Researcher: An arginine on a loop marks this site on a copper-binding protein from Pseudomonadota, the target for a 93-residue minibinder.

Target: MNRRQTLLALALMPLMANAAGNHGGGHQETTGTAGDPAQVDRTIEVTMSDRMRFDPARIDVKAGQTIRFAVKNTGQQPHEMVIGSLDKLKEHAEKMRRNPGMKHEEPNMLRLDGGETGEVIWHFASPGEVDFACLIPGHLEAGMKGTIDVQPAP

Starting binder: MSEAEEAIERNQKMLNFFTKVLKENGLSEQFEEDVKSMQAFLDSYKKDVEEGGKKSEKELKKGEKKLFKMMRNLEKAVEKAVEEKNEREKRKQ

Predicted starting complex, target first:
Amino acid sequence: MNRRQTLLALALMPLMANAAGNHGGGHQETTGTAGDPAQVDRTIEVTMSDRMRFDPARIDVKAGQTIRFAVKNTGQQPHEMVIGSLDKLKEHAEKMRRNPGMKHEEPNMLRLDGGETGEVIWHFASPGEVDFACLIPGHLEAGMKGTIDVQPAP
Amino acid sequence: MSEAEEAIERNQKMLNFFTKVLKENGLSEQFEEDVKSMQAFLDSYKKDVEEGGKKSEKELKKGEKKLFKMMRNLEKAVEKAVEEKNEREKRKQ
């Protein structure tokens, strides 16, 4: 009996660690994935303001679309647009507050200082409701959130 | 709901949130007067809005802008204090 075959079965433990590295996948599996800039179907303008609001706060898209969100922070303080499920967004906000050194550069996230513009390019594969929010402490709690209704494709 | 009523609700929710953050980080005593002052101004502004006709729209907008500035100052101070506390605790570990 070859010990290498036994070790190959135990080598699946690194694959379990790789699966652990996919724990952020909730926002990537059910809420979409990073979009290809060459495949954008539609550009939607979004403003963020110091009234703790997105405008629009409700957005309709079609399943299978890749959307460029052209975002402007019209306020004086920093704001974020972070796409995901509301439960995962709240969980992420708590982790960031407890761990300020935590890395948070992800394709579903855009942080803008006052007056800045930027974009998030996102692909919506599945019908359903997707959330977005500002995760700067206090802003989600103040109501700085919105929804994306992903409608079935025709 | 009016813009003034929305500002009241928004600022009360933010104050409640920061009060909770301060408590969770053992910083409530350090910020006691800041929280009390913010709550007092928010309560005063709420009274101004509820006593309709005694304050002009321009005066209410000035009050709303002051709420924003006070809340932003509190936000920055709390974030800085939490970061400093966390850095000290990491050095002790």
């Amino acid at each position: 009996m070859n010990r290498r075959q036994t070790l190959l079965a135990l080598a699946l433990m690194p694959l379990m660690a790789n699966a652990a590295g996919n724990h952020g996948g909730g926002h990537q599996e059910t809420t979409g994935t990073a979009g290809d800039p060459a495949q954008v179907d539609r550009t939607i303008e979004v403003t963020m303001s110091d009234r703790m609001r997105f405008d629009p706060a409700r957005i309709d898209v079609k399943a299978g679309q890749t959307i460029r969100f052209a975002v402007k922070n019209t306020g004086q303080q920093p704001h974020e647009m972070v796409i995901g499920s509301l439960d995962k967004l709240k969980e992420h906000a708590e982790k960031m507050r407890r761990n300020p050194g935590m890395k948070h550069e992800e394709p579903n996230m855009l942080r803008l200082d006052g007056g800045e513009t930027g974009e998030v390019i996102w692909h919506f594969a599945s019908p359903g409701e997707v959330d977005f929010a500002c995760l700067i402490p206090g802003h989600l709690e103040a109501g700085m959130k919105g929804t994306i209704d992903v409608q079935p494709a025709p | 709901m009016s813009e003034a009523e929305e500002a009241i609700e928004r600022n009360q929710k933010m104050l409640n949130f920061f009060t909770k953050v301060l408590k969770e980080n053992g910083l409530s005593e350090q910020f006691e007067e800041d929280v009390k002052s913010m709550q007092a101004f928010l309560d005063s502004y709420k009274k101004d809005v509820e006593e309709g006709g005694k304050k002009s729209e321009k005066e209410l907008k000035k009050g709303e802008k002051k709420l924003f500035k006070m809340m932003r100052n509190l936000e920055k101070a709390v974030e800085k204090a939490v970061e400093e506390k966390n850095e000290r605790e990491k050095r002790k570990q």

Modeller: Every structure and binding outcome here is computed, and none is measured. The binder's first and third helices face two main target patches, one around Arg51 and Met52, the other around Arg97 and Pro137.

Researcher: Could you check whether changing the binder's arginine 72 to tyrosine gives the target a stronger partner?

Modeller: Yes, a far stronger predicted partner, which becomes the baseline for further changes. This third-helix position gives up a hydrogen bond to the backbone of target Gln76, keeps touching Gln77 and now reaches Pro78. An uncharged ring probably suits that loop better than a flexible, positive chain.

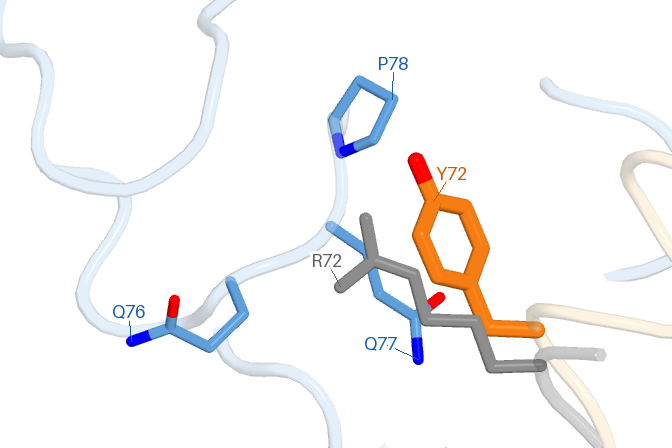
Arginine 72 to tyrosine beside target Gln76, Gln77 and Pro78, with the old side chain gray, the new orange and the target blue. Dashes in these pictures mark polar contacts in a single prediction; the text goes by what most predictions agree on, which may be fewer bonds.

Researcher: Is the glutamate 64 to glutamine variant worse at binding than the baseline?

Modeller: Yes, far worse in the prediction. The third helix loses its salt bridge to target Arg51, and glutamine finds no lasting contact. The side chains are similar in size, so charge is probably what matters.

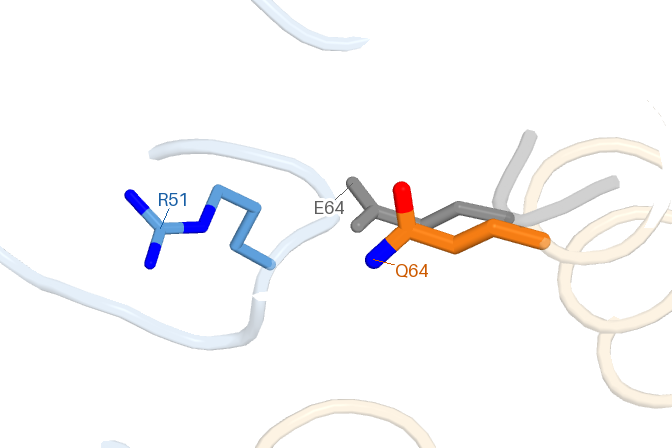
Glutamate 64 to glutamine beside target Arg51.

Researcher: Any binding penalty from glutamate 6 to glutamine?

Modeller: None predicted, and no bonus either, so glutamate stays. Its salt bridges from the first helix to target Arg51 and Arg53 disappear, but binder Glu3 pairs with Arg51, perhaps compensating.

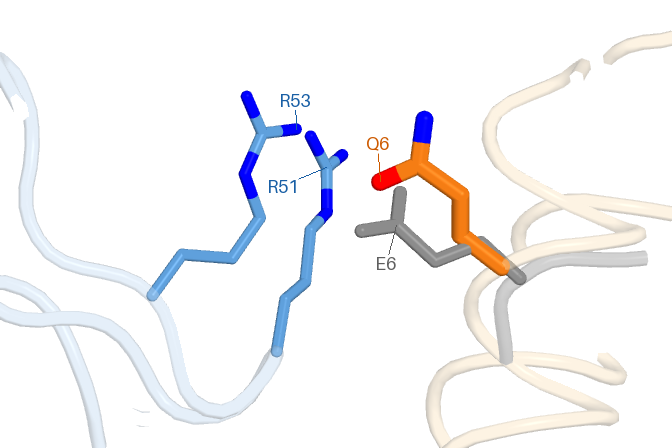
Glutamate 6 to glutamine beside target Arg51 and Arg53.

Researcher: Would ordering glutamate 64 to histidine with phenylalanine 68 to histidine give me a better binder?

Modeller: No, a worse one is expected. Position 64 again loses target Arg51. Position 68, which lay against target Asp50, Arg51 and Met52, keeps only Asp50, adding a hydrogen bond there. The missing salt bridge may be explanation enough.

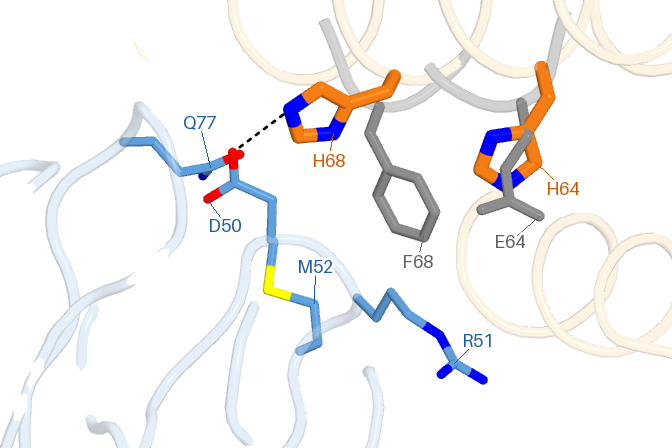
Glutamate 64 and phenylalanine 68, each to histidine, near target Asp50, Arg51 and Met52.

Researcher: Does arginine 10 to histidine with tyrosine 72 to serine make a stronger partner?

Modeller: No, a far weaker one is predicted, with no reliable placement on the target. In the baseline, binder Arg10 hydrogen-bonds to the backbone of target Met52, Ala142 and Gly143, while binder Tyr72 covers target Gln77 and Pro78. Either loss could contribute.

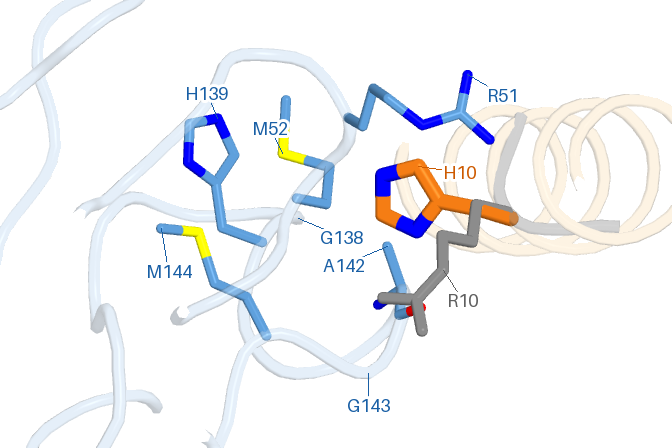
Arginine 10 to histidine, overlaid on the earlier design's pose, near target Met52, Ala142 and Gly143.

Researcher: Is phenylalanine 17 to histidine worse at binding?

Modeller: Yes, predicted to be far worse, and its position on the target becomes uncertain. This first-helix phenylalanine nestles among target Arg97, Pro137, Gly138 and Glu141. Histidine is probably too small and polar to fill that space well.

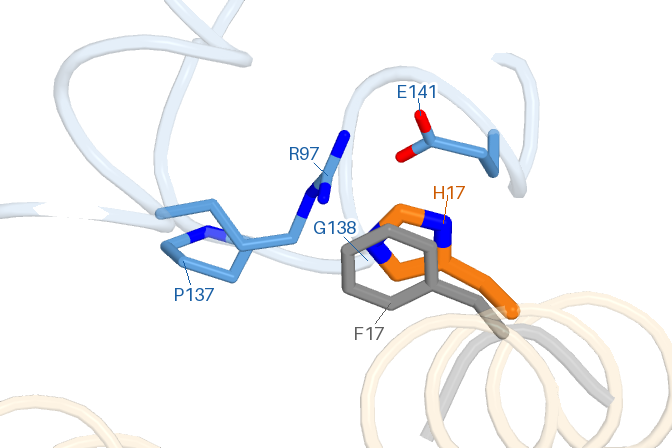
Phenylalanine 17 to histidine among target Arg97, Pro137, Gly138 and Glu141.

Researcher: Any penalty from glutamate 6 to tryptophan, phenylalanine 17 to tyrosine and glutamate 79 to phenylalanine?

Modeller: Yes, a predicted penalty. Tryptophan trades the salt bridges for a backbone hydrogen bond to target Arg51 and contact with Arg53. Tyrosine keeps the old ring's neighbours. On the third helix, position 79 adds target Pro137 to Pro100, while binder Phe18 loses Pro137. No single change can be blamed.

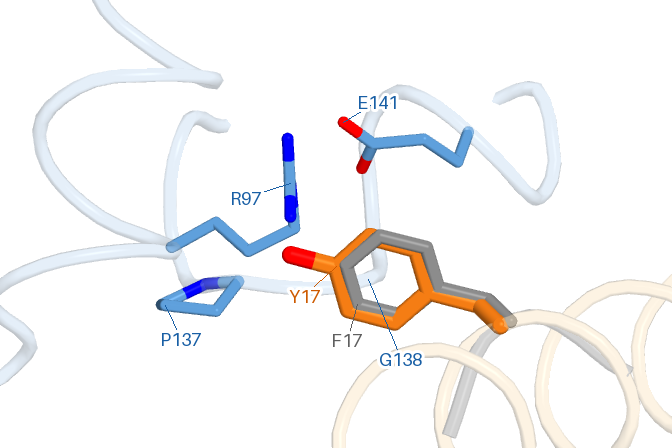
Phenylalanine 17 to tyrosine among target Arg97, Pro137, Gly138 and Glu141.

Researcher: Would glutamate 3 to threonine, arginine 10 to phenylalanine and phenylalanine 68 to valine give me a better binder?

Modeller: No, an equivalent one as modelled, so none is kept. Position 3 retains its backbone hydrogen bond to target Arg51. Position 10 swaps hydrogen bonds for packing across target Arg51, Met52 and Ala142, possibly offsetting valine, which only grazes target Asp50 and Gln77.

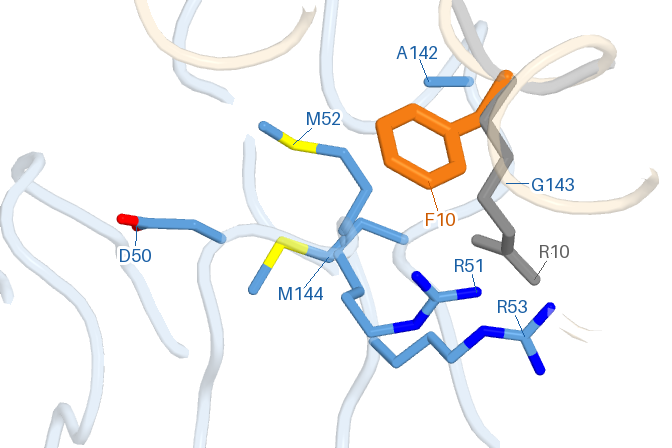
Arginine 10 to phenylalanine near target Arg51, Met52 and Ala142.

Researcher: Could you check whether lysine 13 to arginine, glutamate 24 to aspartate and asparagine 86 to threonine make a stronger partner?

Modeller: They make a far weaker one, by prediction. Position 13 shifts from target Ala142 to Glu141. The shorter aspartate loses the first helix's salt bridge to target Arg97, and threonine loses the third helix's hydrogen bond to the backbone of target Arg98. These losses may add up.

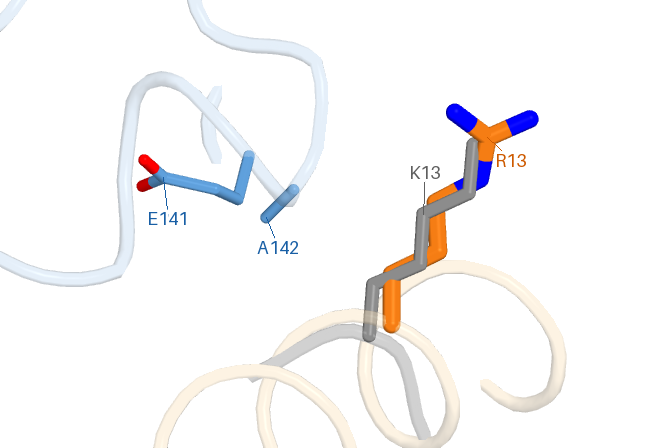
Lysine 13 to arginine beside target Glu141 and Ala142.

Researcher: Is methionine 14 to isoleucine with phenylalanine 68 to isoleucine worse than the baseline?

Modeller: Yes, computed binding is worse. Position 14, on the first helix, still touches target Met52 and Ala142, but position 68 loses target Arg51 and Met52, keeping Asp50. The earlier variant tolerates valine at 68, so losing the ring may not be the whole explanation.

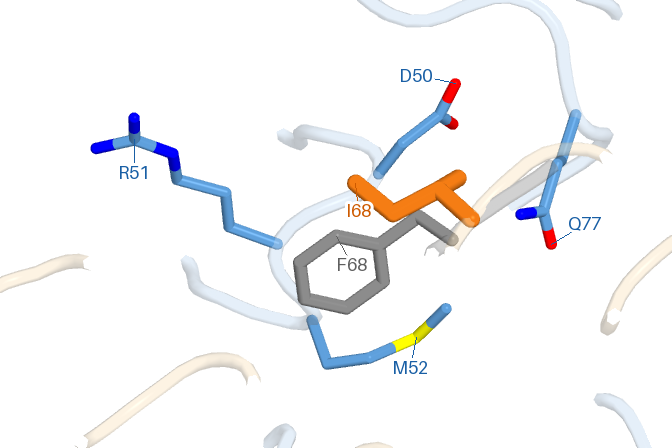
Phenylalanine 68 to isoleucine near target Asp50, Arg51 and Met52.

Researcher: Any penalty from lysine 20 to glutamate with glutamate 79 to methionine?

Modeller: None; it's a predicted bonus, and both join the baseline. Position 20 no longer holds a positive charge near target Arg97, though glutamate scarcely reaches it. Methionine extends position 79's contact from target Pro100 to Arg97 and Pro137. Less repulsion, better nonpolar packing or both could be responsible.

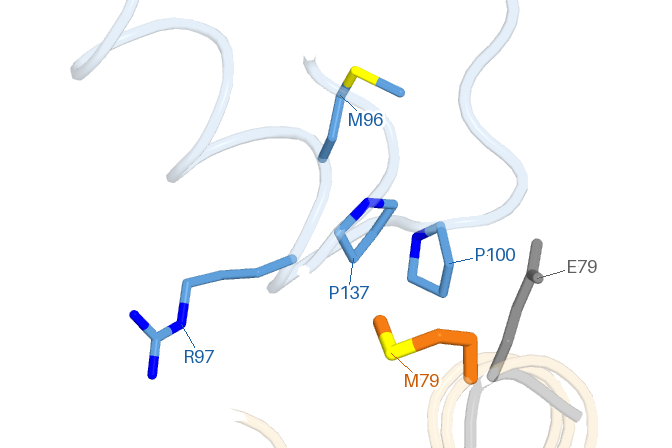
Glutamate 79 to methionine near target Arg97, Pro100 and Pro137.

Researcher: Would ordering arginine 10 to alanine give me a better binder than I have now?

Modeller: No, an equivalent one is expected, so the baseline stands. Hydrogen bonds to the backbone of target Met52 and Gly143 go, and alanine simply rests against Met52. Removing a positive charge near target Arg53 may balance the loss.

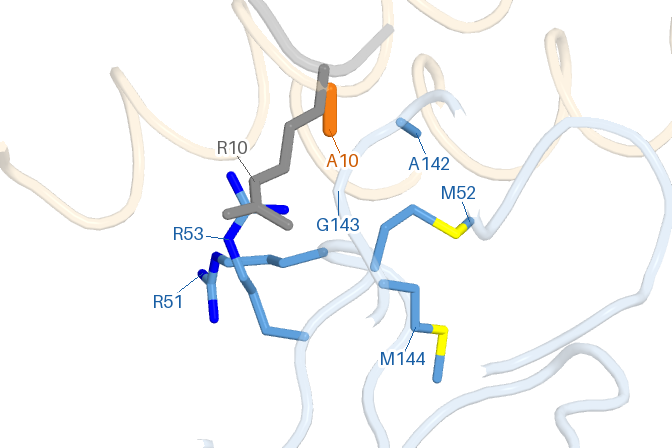
Arginine 10 to alanine near target Met52, Arg53 and Gly143.

Researcher: Do glutamate 6 to tyrosine, arginine 10 to phenylalanine and glutamate 24 to tryptophan give the target a stronger partner?

Modeller: No, a far weaker one in the prediction. The rings at 6 and 10 both settle against target Met52 and nearby residues, but tryptophan finds no stable partner. Salt bridges from position 6 to target Arg53 and from 24 to target Arg97 vanish, and the added packing apparently cannot compensate.

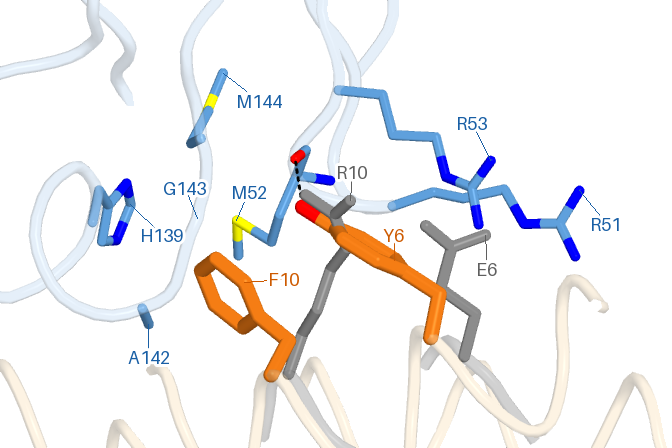
Glutamate 6 to tyrosine and arginine 10 to phenylalanine near target Met52, Arg53 and Ala142.

Researcher: Is the variant with alanine 4 to glutamate, glutamate 24 to aspartate and methionine 79 to tyrosine worse at binding?

Modeller: Yes, worse as modelled. Position 4 has no lasting target contact either way, and aspartate keeps the bridge to target Arg97 this time. Position 79 loses Arg97 but gains a hydrogen bond to the backbone of target Pro137, while binder Glu3 loses its bridge to target Arg51. The contacts single out no cause.

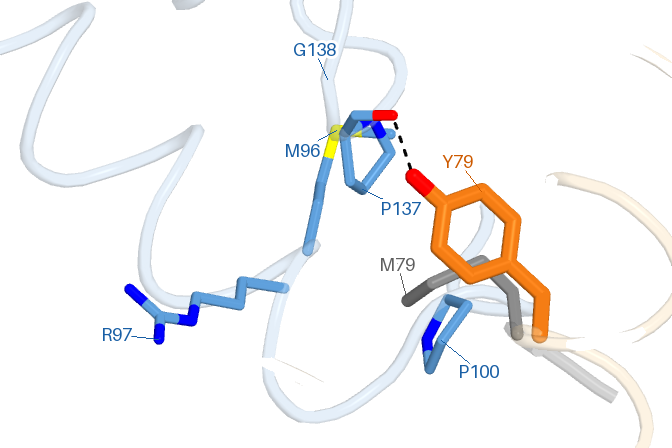
Methionine 79 to tyrosine near target Arg97, Pro100 and Pro137.

Researcher: Any penalty from glutamate 6 to lysine with tyrosine 72 to histidine?

Modeller: None predicted, and no bonus, so neither is kept. Lysine replaces a salt bridge with a like charge beside target Arg53, and histidine holds target Gln77 but loses Pro78. Both look unfavorable, so the contacts don't explain the tie.

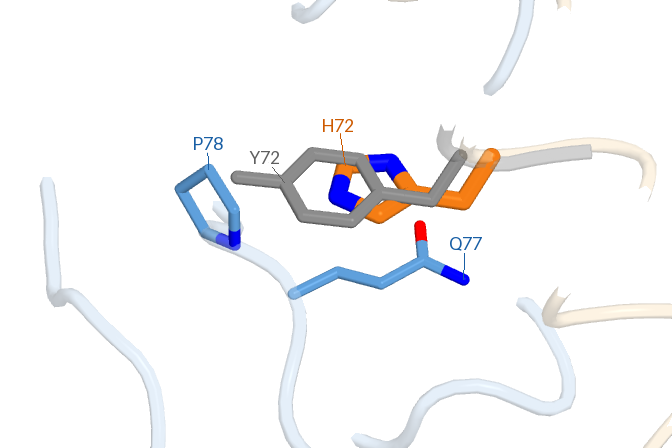
Tyrosine 72 to histidine beside target Gln77 and Pro78.

Researcher: Would arginine 10 to alanine, methionine 14 to leucine and phenylalanine 17 to tyrosine give me a better binder?

Modeller: Yes, a better predicted binder, and all three enter the baseline. Alanine again trades hydrogen bonds for packing against target Met52, leucine adds target Gly138 to Met52 and Ala142, and tyrosine keeps phenylalanine's contacts. Binder Glu9 also takes over the bridge to target Arg53.

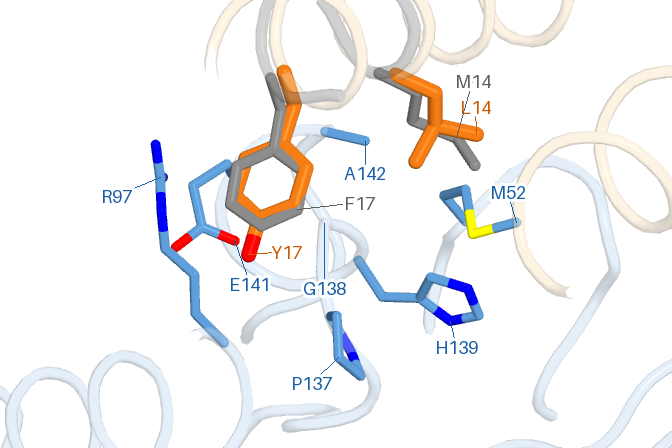
Methionine 14 to leucine and phenylalanine 17 to tyrosine near target Met52, Arg97, Gly138 and Ala142.

Researcher: Does returning tyrosine 17 to phenylalanine make a stronger partner?

Modeller: No, an equivalent one by prediction, so tyrosine stays. Both rings touch the same target residues, suggesting the hydroxyl adds little. Since alanine at 10 is also neutral alone, leucine is the likeliest source of the preceding gain, though it is never tried by itself.

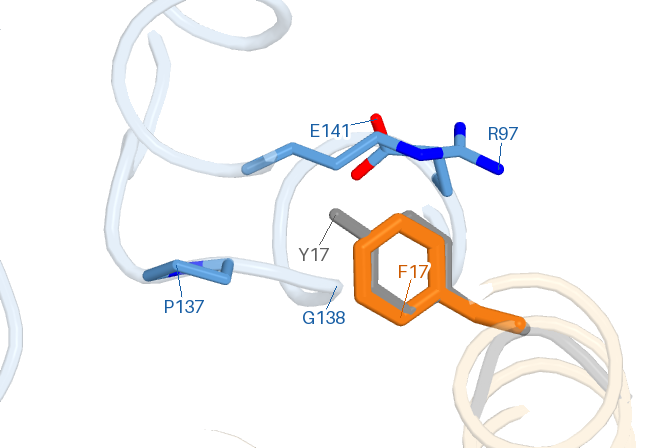
Tyrosine 17 to phenylalanine among target Arg97, Pro137, Gly138 and Glu141.

Researcher: Is the variant with alanine 7 to glutamine, tyrosine 17 to serine and valine 21 to aspartate worse at binding?

Modeller: Yes, predicted to be worse. Glutamine hydrogen-bonds to the backbone of target Arg51, which alanine only brushes, and position 21 adds a salt bridge to its contact with target Arg97. Serine, however, merely skims target Gly138 and Glu141. Losing the ring probably outweighs those gains.

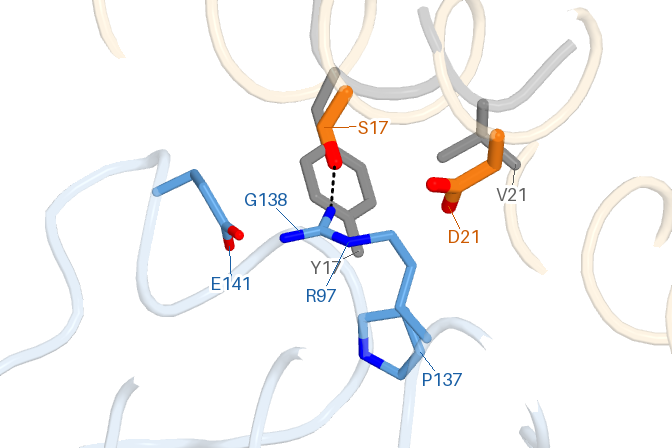
Tyrosine 17 to serine and valine 21 to aspartate near target Arg97, Pro137, Gly138 and Glu141.

Researcher: Which design comes out best?

Modeller: The one carrying Ala10, Leu14, Tyr17, Glu20, Tyr72 and Met79, predicted to bind far better than the start, with a confidently modelled interface.

Final binder: MSEAEEAIEANQKLLNYFTEVLKENGLSEQFEEDVKSMQAFLDSYKKDVEEGGKKSEKELKKGEKKLFKMMYNLEKAVMKAVEEKNEREKRKQ

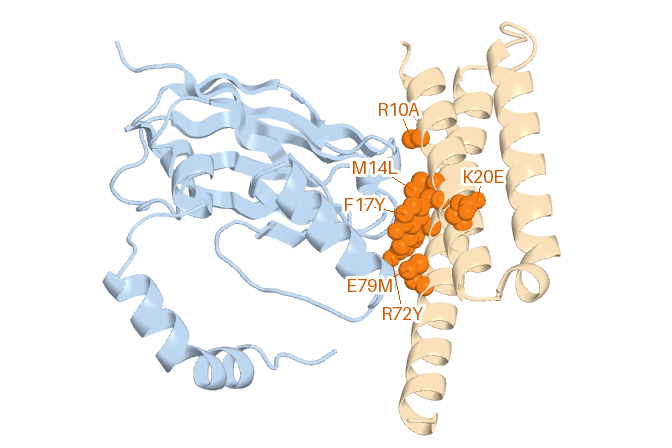
The final complex, with the target pale blue, the binder pale orange and side chains that differ from the start as orange spheres.

Researcher: What does this target want from a binder?

Modeller: The predictions most clearly favor glutamate at 64 against target Arg51, phenylalanine or tyrosine at 17 against target Pro137 and its neighbours, and a ring such as tyrosine at 72 against target Gln77. Less certainly, because the changes come in groups, they favor binder Leu14 near target Met52, Phe68 near target Asp50, Asn86 at target Arg98, and binder Glu20, Glu24 and Met79 around target Arg97. Binder positions 6 and 10 are more forgiving. The predictions argue against neutralizing position 64, putting a small or polar side chain such as serine or histidine at 17, or trading several salt bridges for bulky rings.